Interviewer: How does a nanobody grip a mostly helical surface where charged side chains lie among hydrophobic ones? That is the problem at this site on a putative flavoprotein from Alphaproteobacteria.

The target is MTEPKILVLAGSIRTGSYNAKLAALAVKELALADVHVTHVSLADYPMPLYDGDLEAASGPPETAKKLARMIGLHQGVFIASPEYNASVTPLLKNTVDWVSRVREEGAPPLAAYKGRVFALGAASPGTLGGYRSLMALRQVLELGCGATVLPEQVAVREAATAFDDAGGLADARTAATLRTVLARLVEAAHAFA

The starting nanobody is EVQLLESGGGEVQPGGSLRLSCAASGFSLRYFAMSWYRQAPGKQREWVSVIEFYGSTEYAESVKGRFTISRDNAKNTLYLQMSSLRAEDTAVYYCARRRLNRGLRPVYSWGQGTLVTVKP

The predicted pose of the binder on its target:
């Protein structure tokens, strides 16, 4: 049996993003558990806004194809999803949409989503911790893209004060929730490996 | 096919020691929480110990300080080192893989069990 590989990304590229901190913490926790983890930034995969006429003329952008191949190398994916207006960010939604259009020769539709398991987290300065972005992203991934999304998730509330100086979570309960989410992601990813 | 095969049971005098093994095949046990349970004659199966994905261990109060759970990831084998054995430790011992989903996927599998008998 092969070792499961976990991909981690945040749905924001802005400076000071709480979800970038959450993604970095997930990477640290997985690495400390001796799990193969890859951390990507969506800044390395710029894409135009999705446009059906653009797709018809030129197909998916090369960056969408590269990201789809990167996702395809992993059995589990952890996404730290910011909440914009009770939903996912435009950046993350656009990325998901373009990647869903990638059709490599010999691959089934939605291959970047159907062959692996996803786990979700959010961090927000609000009292809901980005919970509504997780609801929206779950719908996008499961219903729209046919992904397997784990029911376990973490929502980091009051994110402006939630991270300590070492980048960990100050609240022991929230930290334990994150560790549980990551453990279950690895278990599920092993089944796909 | 996933299998769990316990071994190492037998007869022992009170105060004695045994090491139980559980050989796993069909999956890599390092990525799961793994547990020992036991069932004494006429009693319900009871939890004994767990080793979690991150390596932490927990024990039932009745065995704390006397039993040690461990694993060897290279051999894909779970262990239970039992010491200071007592008559009440007499039982069939089972290893188990923690379920991925509590409601719809129970403990994935049980081994056949290995009998430990502590003479009175």
């Amino acid at each position: 049996m092969t070792e499961p590989k976990i991909l981690v990304l945040a749905g924001s590229i802005r400076t000071g993003s709480y979800n970038a901190k959450l993604a970095a913490l997930a990477v640290k926790e997985l690495a400390l558990a001796d799990v193969h983890v890859t951390h990507v930034s969506l800044a390395d995969y710029p894409m135009p806004l999705y446009d059906g006429d653009l797709e018809a003329a030129s197909g998916p952008p090369e960056t969408a194809k590269k990201l789809a191949r990167m996702i395809g190398l992993h059995q589990g994916v952890f996404i730290a999803s910011p909440e914009y207006n009770a939903s996912v960010t435009p950046l993350l939604k656009n990325t998901v949409d373009w990647v869903s259009r990638v059709r490599e020769e010999g691959a089934p539709p939605l291959a970047a989503y159907k062959g692996r398991v996803f786990a979700l987290g959010a961090a927000s300065p609000g009292t809901l911790g980005g919970y509504r972005s997780l609801m929206a992203l779950r719908q996008v991934l499961e219903l729209g893209c046919g992904a397997t999304v784990l029911p376990e998730q973490v929502a980091v509330r009051e994110a402006a004060t939630a991270f300590d100086d070492a980048g960990g979570l100050a609240d022991a309960r929230t930290a334990a929730t994150l560790r549980t989410v990551l453990a279950r992601l690895v278990e599920a990813a092993h089944a796909f490996a | 096919e996933v299998q769990l095969l316990e071994s190492g049971g037998g007869e022992v005098q009170p105060g004695g020691s045994l090491r139980l093994s559980c050989a796993a095949s069909g999956f890599s046990l390092r990525y799961f929480a793994m547990s020992w349970y036991r069932q004494a004659p006429g009693k319900q199966r009871e939890w004994v110990s767990v080793i979690e994905f991150y390596g932490s261990t927990e024990y039932a109060e009745s065995v704390k300080g006397r039993f040690t759970i461990s694993r060897d990831n290279a051999k894909n084998t779970l262990y239970l080192q039992m010491s200071s054995l007592r008559a009440e430790d007499t039982a069939v011992y089972y290893c188990a893989r923690r379920r991925l989903n509590r409601g719809l996927r129970p403990v994935y599998s049980w081994g056949q069990g290995t009998l430990v008998t502590v003479k009175p």

Designer: It has to cover nonpolar surface without stranding charges away from water. Every structure and binding change here is computed, not measured. Numbering is sequential along each chain, and each mutant is compared with the parent, the best design so far.

Interviewer: Is S28T/R30H worth making in the binder?

Designer: Probably not; binding is predicted to fall. These CDR1 swaps add a methyl group and remove a dependable positive charge, but neither design docks reliably, so the cause is unclear.

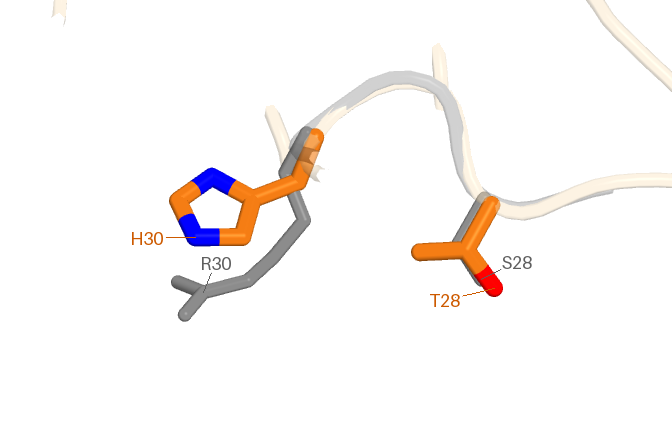
S28T/R30H, with the old binder laid onto the new pose, old side chains gray and new ones orange; target residues, blue in close-ups, are too distant to appear. In every panel, a dashed line is a polar contact in that particular model; the text goes by what most predictions agree on, which may be fewer bonds.

Interviewer: How would you categorise F53V/Y54F/V107Y?

Designer: Strongly affinity-enhancing in the prediction, and it becomes the parent. A credible pose appears. In CDR2, Val53 rests against target Ala183 and Glu187, while Phe54 nestles among target Glu29, Leu30, Ala33, Arg179, Leu182 and Ala183. Tyr107 in CDR3 makes no lasting contact. A ring without a hydroxyl plausibly suits those leucines and alanines, though no swap can take sole credit.

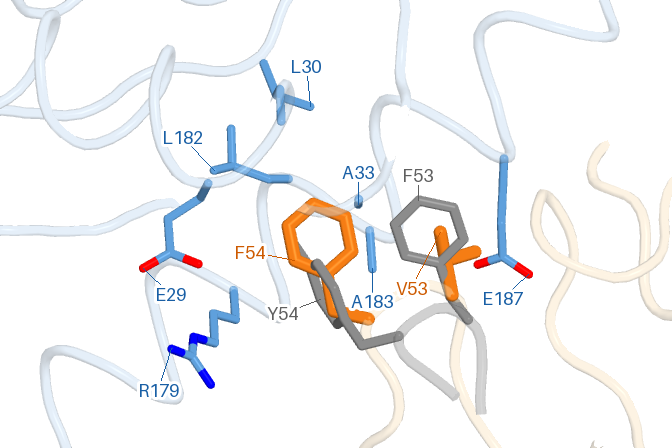
F53V/Y54F with target Glu29, Leu30, Ala33, Arg179, Leu182, Ala183 and Glu187.

Interviewer: Does R98K do anything to binding?

Designer: Yes, it greatly weakens predicted binding. Arg98 in CDR3 forms a salt bridge with target Glu187, despite the target's Arg184 nearby. Lysine keeps the charge, yet the pose becomes uncertain, suggesting that arginine's reach or broad hydrogen-bonding head matters.

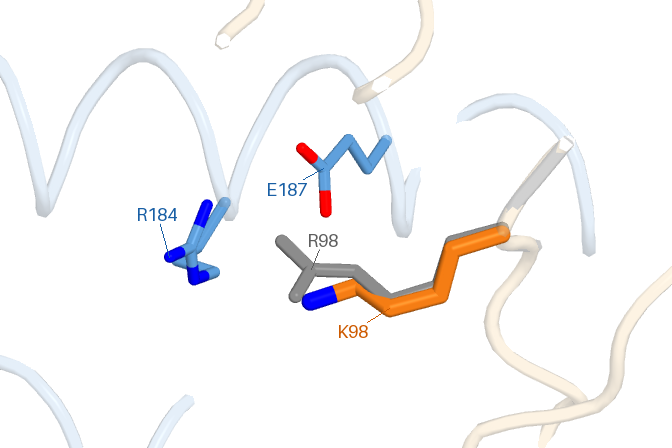
R98K with target Arg184 and Glu187.

Interviewer: I'm thinking about E52P. Worth it?

Designer: Probably not; a steep fall in binding is predicted. Glu52 in CDR2 lies near the like-charged target Glu187. Proline removes that repulsion but leaves no reliable pose, perhaps because its rigid ring and missing backbone NH distort the start of the loop.

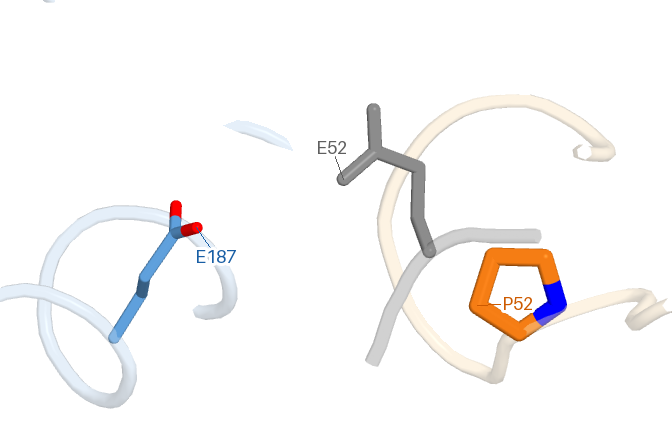
E52P with target Glu187.

Interviewer: Is L100F affinity-enhancing, reducing or neutral?

Designer: Enhancing, by prediction, and it is carried forward. Leu100 in CDR3 touches target Glu187 and Ala188, whereas phenylalanine touches only Glu187, and binder Arg99 loses its hydrogen bond to the backbone of target His190. These contacts don't explain the gain.

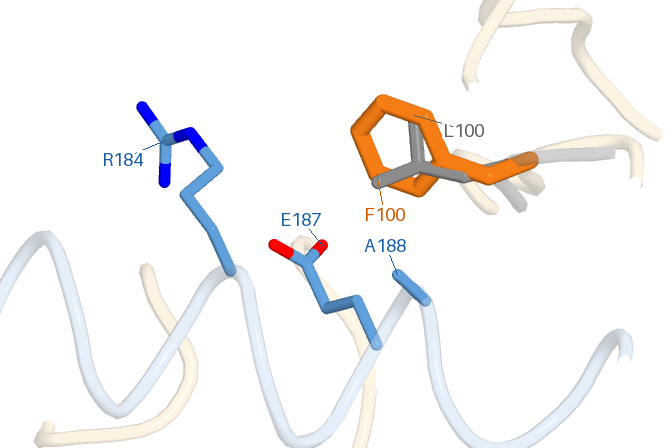
L100F with target Arg184, Glu187 and Ala188.

Interviewer: Does S28R/R30K change binding at all?

Designer: Not really; it is predicted to be neutral, so the parent stays. Binder Ser28 hydrogen-bonds to target Glu3, while arginine there contacts target Met1 and forms salt bridges with Glu3 and Asp34. Binder Lys30 preserves Arg30's bridge to Asp34. The added pairs may only repay the cost of shedding water.

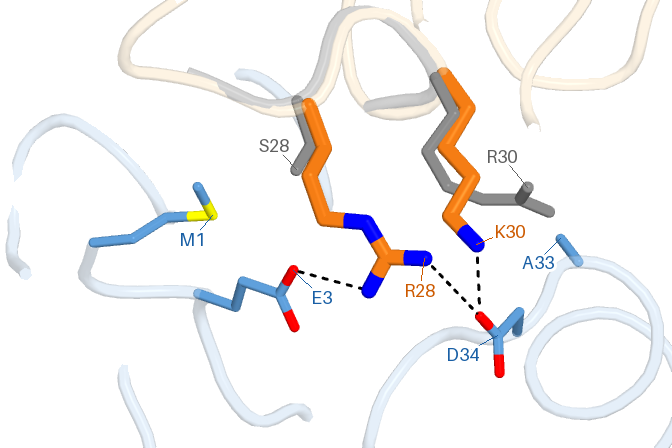
S28R/R30K with target Met1, Glu3, Ala33 and Asp34.

Interviewer: Would E52S/V53F/R105D be worthwhile?

Designer: Probably not; predicted binding drops sharply, with no dependable pose. In this parent, Glu52 forms a salt bridge with target Arg184, Val53 fits against target Ala183 and Glu187, and Arg105 in CDR3 has no consistent partner. Losing the bridge or crowding the helix could each hurt, but the swaps aren't separated.

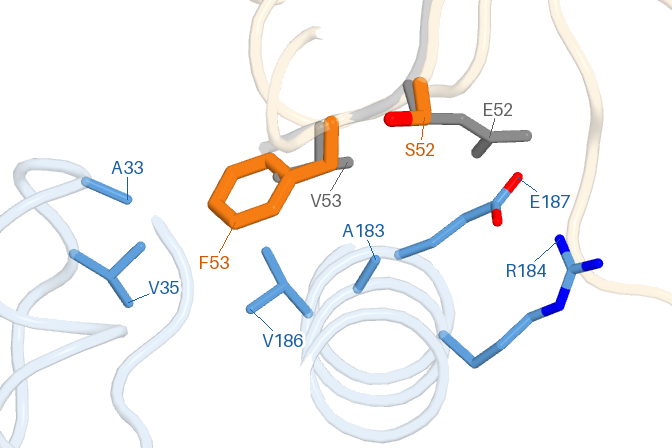
E52S/V53F with target Ala33, Val35, Ala183, Arg184, Val186 and Glu187.

Interviewer: Which category fits R98D?

Designer: Severely affinity-reducing, as modelled, and the docking becomes unreliable. Aspartate replaces the binder's salt bridge to target Glu187 with a like charge. Since lysine also fails here, the position seems to need arginine's shape as well as its charge.

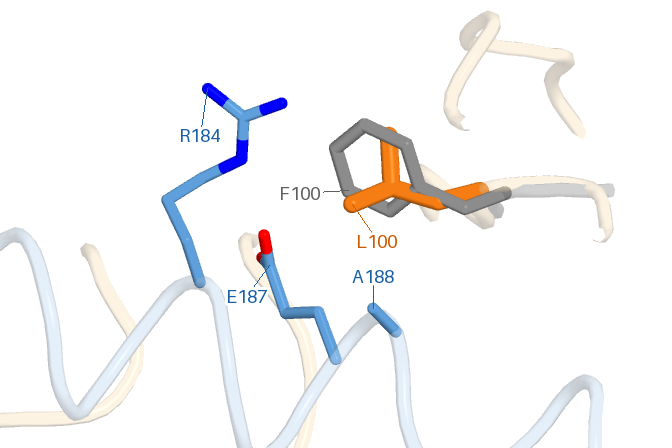
F100L with target Arg184, Glu187 and Ala188.

Interviewer: And does R30K/F100L affect binding?

Designer: Yes, it weakens predicted binding. Binder Lys30 retains the bridge to target Asp34, and Leu100 lies against target Arg184, Glu187 and Ala188, where phenylalanine touches only Glu187. Given the result for L100F alone, losing the ring is the likelier cause, despite leucine's wider contact.

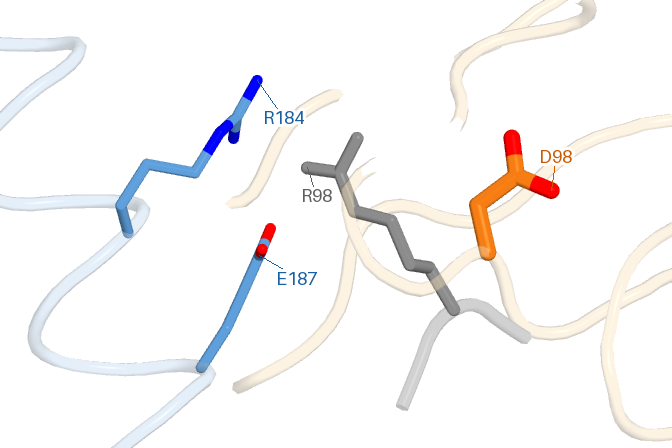
R98D with target Arg184 and Glu187.

Interviewer: What about S28D/Y31D? Worth it?

Designer: Probably not; a large loss of binding is expected. Tyr31 in CDR1 spans target Glu3, Val35, Val186 and His190 and hydrogen-bonds to the backbone of Asp34. Aspartate reaches only His190. Binder position 28 also trades its hydrogen bond to Glu3 for a like-charge encounter. Both may contribute.

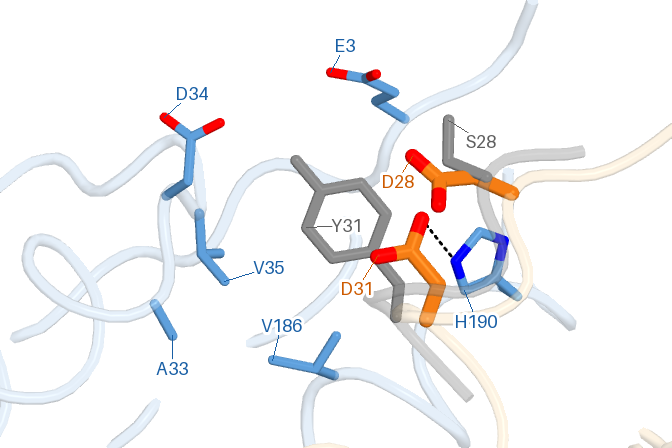
S28D/Y31D with target Glu3, Ala33, Asp34, Val35, Val186 and His190.

Interviewer: Categorise F32L for me.

Designer: Strongly affinity-reducing, by prediction. Both side chains at this CDR1 position touch target His190. With leucine, binder Tyr31 gains contact with target Pro4, and binder Val53 with target Val186, but Tyr31 loses its hydrogen bond to the target's Asp34 backbone. Phe32 may help position its neighbour.

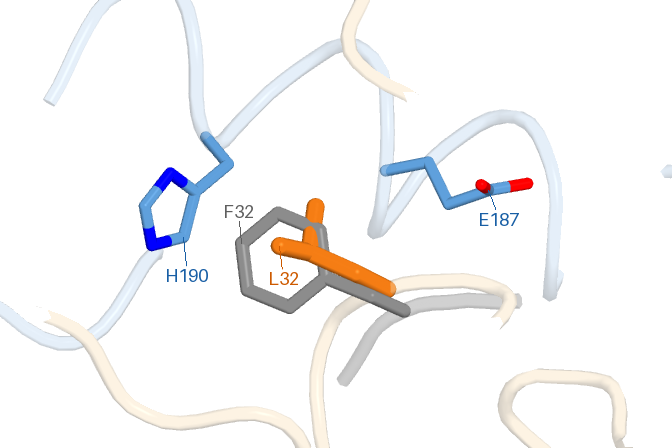
F32L with target Glu187 and His190.

Interviewer: Does R30K/F100G/N101Y make any difference?

Designer: Yes, modelled binding is far weaker, and the pose changes. Binder positions 30 and 100 let go of target Asp34 and Glu187. Asn101 in CDR3 only grazes target Ala191, whereas tyrosine meets target Ala111, Lys114 and Gly115. That new patch apparently cannot make up for the losses.

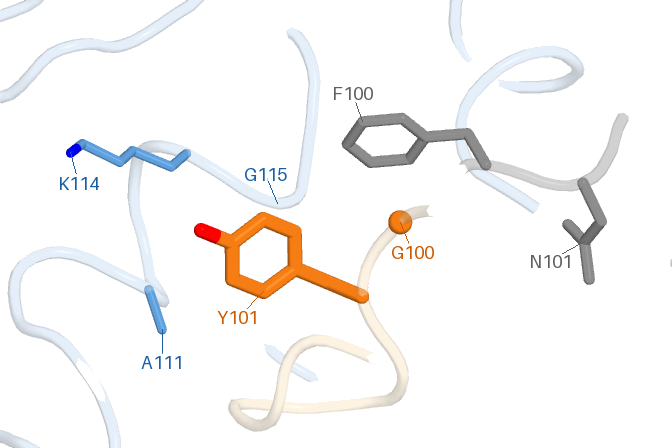
F100G/N101Y, with the old binder laid onto the new pose, beside target Ala111, Lys114 and Gly115.

Interviewer: Is Y31K/R98K worth a try?

Designer: Probably not; binding is predicted to fall a long way, with no settled pose. The swaps remove the ring lying on target Val35 and Val186 and the arginine paired with target Glu187. R98K alone is very damaging, so the share due to Y31K is unknown.

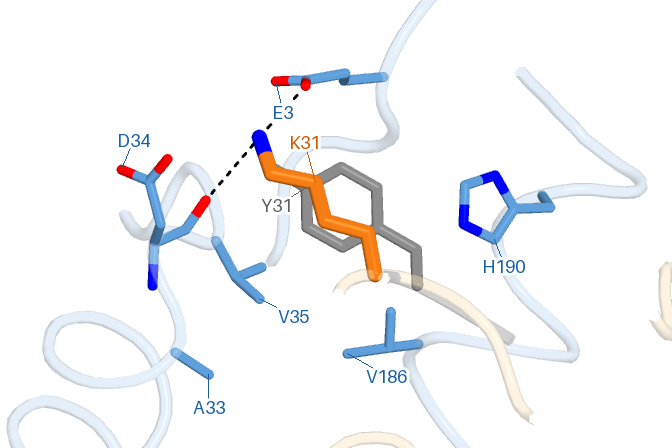
Y31K with target Glu3, Ala33, Asp34, Val35, Val186 and His190.

Interviewer: Is R102I enhancing, reducing or neutral?

Designer: It greatly reduces predicted affinity. Arg102 in CDR3 lies along target Ala191 and Phe192 and hydrogen-bonds to the Ala191 backbone. Isoleucine's short, branched side chain cannot supply that bond, which may be why the mutant has no convincing placement.

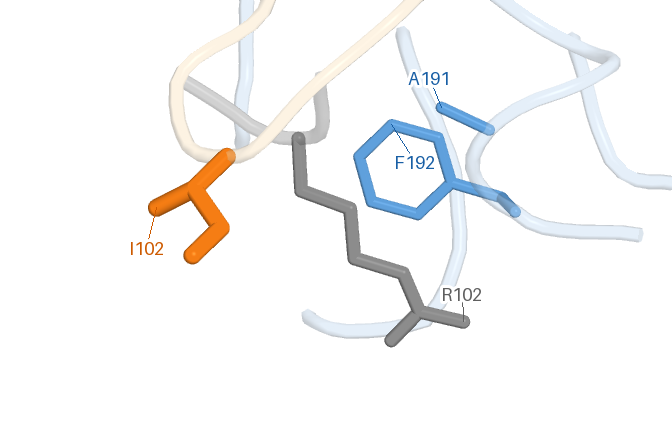
R102I, laid onto the parent's pose, with target Ala191 and Phe192.

Interviewer: Does R30K/N101G/L104G alter binding?

Designer: Yes, it is expected to weaken it drastically, and the pose is unresolved. The parent's Leu104 in CDR3 sits against target Thr148 and Leu150. Glycines would remove that packing and could loosen the loop. Binder Lys30 can keep the bridge to target Asp34 in other mutants, so I suspect the glycines.

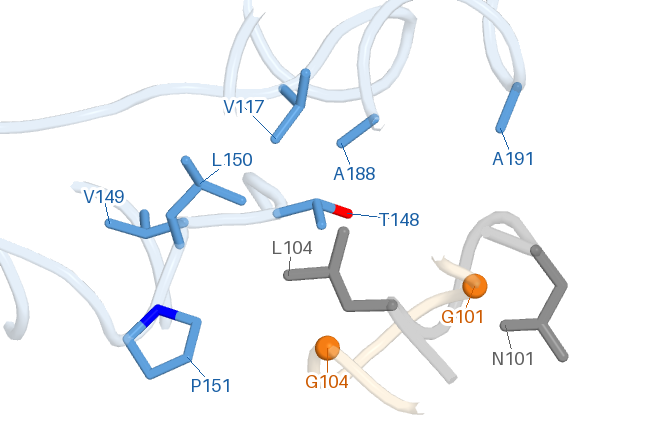
N101G/L104G, laid onto the parent's pose, with target residues including Thr148, Leu150 and Ala191.

Interviewer: I'm considering S56D/N101S. Worth it?

Designer: Probably, yes. A gain in binding is predicted, and this becomes the parent. Ser56 in CDR2 has no stable partner, while aspartate forms a salt bridge with target Arg179. Binder position 101 just brushes target Ala191 either way. The bridge is the likely explanation, though the swaps come together.

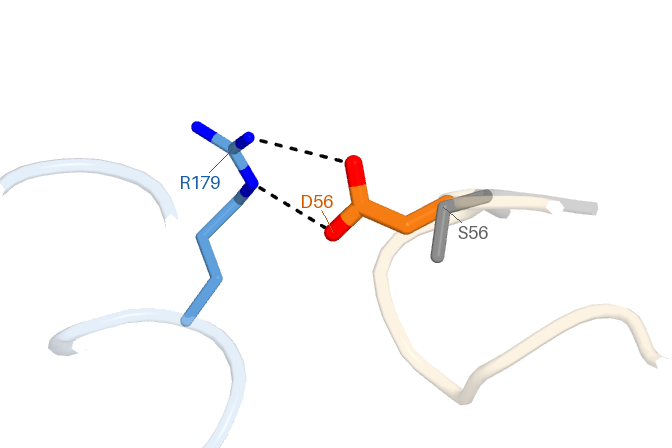
S56D with target Arg179.

Interviewer: Where would you class G26I/F32R?

Designer: As heavily affinity-reducing in the prediction. Position 26 in CDR1 skims target Met1 before and after. Binder Arg32 keeps contact with target His190 and adds a hydrogen bond, but binder Tyr31 trades its packing there for a backbone hydrogen bond. Although binder Val53 gains target Val186, binder Ala33 loses its backbone bond to target Glu187, and binder Phe54 loses target Glu29. Replacing Phe32 again seems to unsettle the surrounding interface.

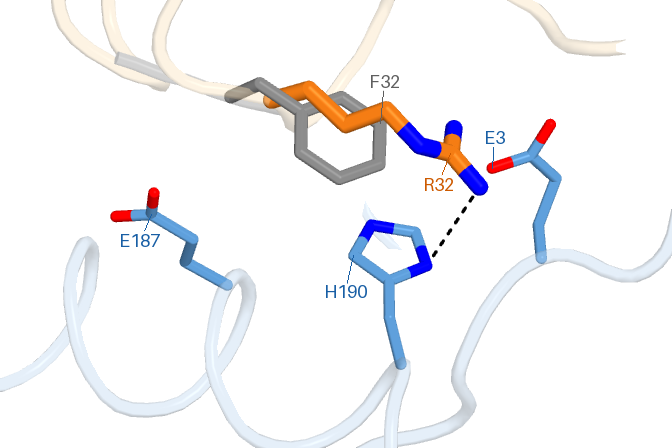
F32R with target Glu3, Glu187 and His190.

Interviewer: Does S28D/S101D do anything?

Designer: Not really; predicted binding is about the same, and the parent stays. Binder position 28 goes from grazing target Met1 to grazing Glu3, while binder position 101 still scarcely reaches target Ala191. This tolerance suggests that Y31D drives the loss in S28D/Y31D.

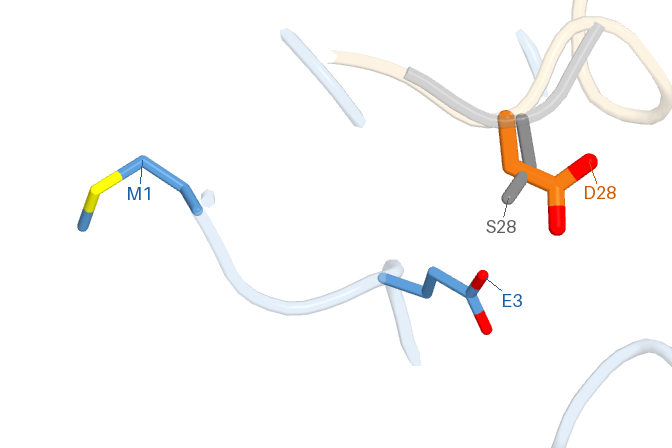
S28D with target Met1 and Glu3.

Interviewer: Which design comes out best overall?

Designer: The one carrying F53V/Y54F/S56D/L100F/N101S/V107Y, with a confidently modelled interface and far better predicted binding than the start.

Its sequence is EVQLLESGGGEVQPGGSLRLSCAASGFSLRYFAMSWYRQAPGKQREWVSVIEVFGDTEYAESVKGRFTISRDNAKNTLYLQMSSLRAEDTAVYYCARRRFSRGLRPYYSWGQGTLVTVKP

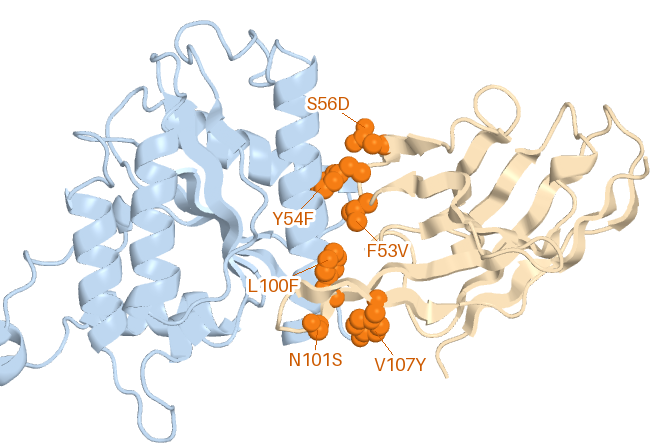
The final complex, with the target pale blue, the binder pale orange and side chains that differ from the start as orange spheres.

Interviewer: So what does this target want from a binder?

Designer: The predictions favor hydrophobic packing flanked by matched charges. In CDR2, that means compact Val53 beside aromatic Phe54, which covers target Leu30 and Leu182, with acids at binder positions 52 and 56 facing target Arg184 and Arg179. In CDR1, they favor the rings of Tyr31 and Phe32 around target His190, and a positive residue at 30 for target Asp34. In CDR3, they favor Arg98 and Phe100 at target Glu187, Arg102 at the backbone of target Ala191, and probably Leu104 against target Leu150.

Binder positions 28 and 101 look more forgiving. The predictions argue against proline at 52, giving up the interface rings, or filling CDR3 with glycines, and they warn that even lysine is no substitute for Arg98.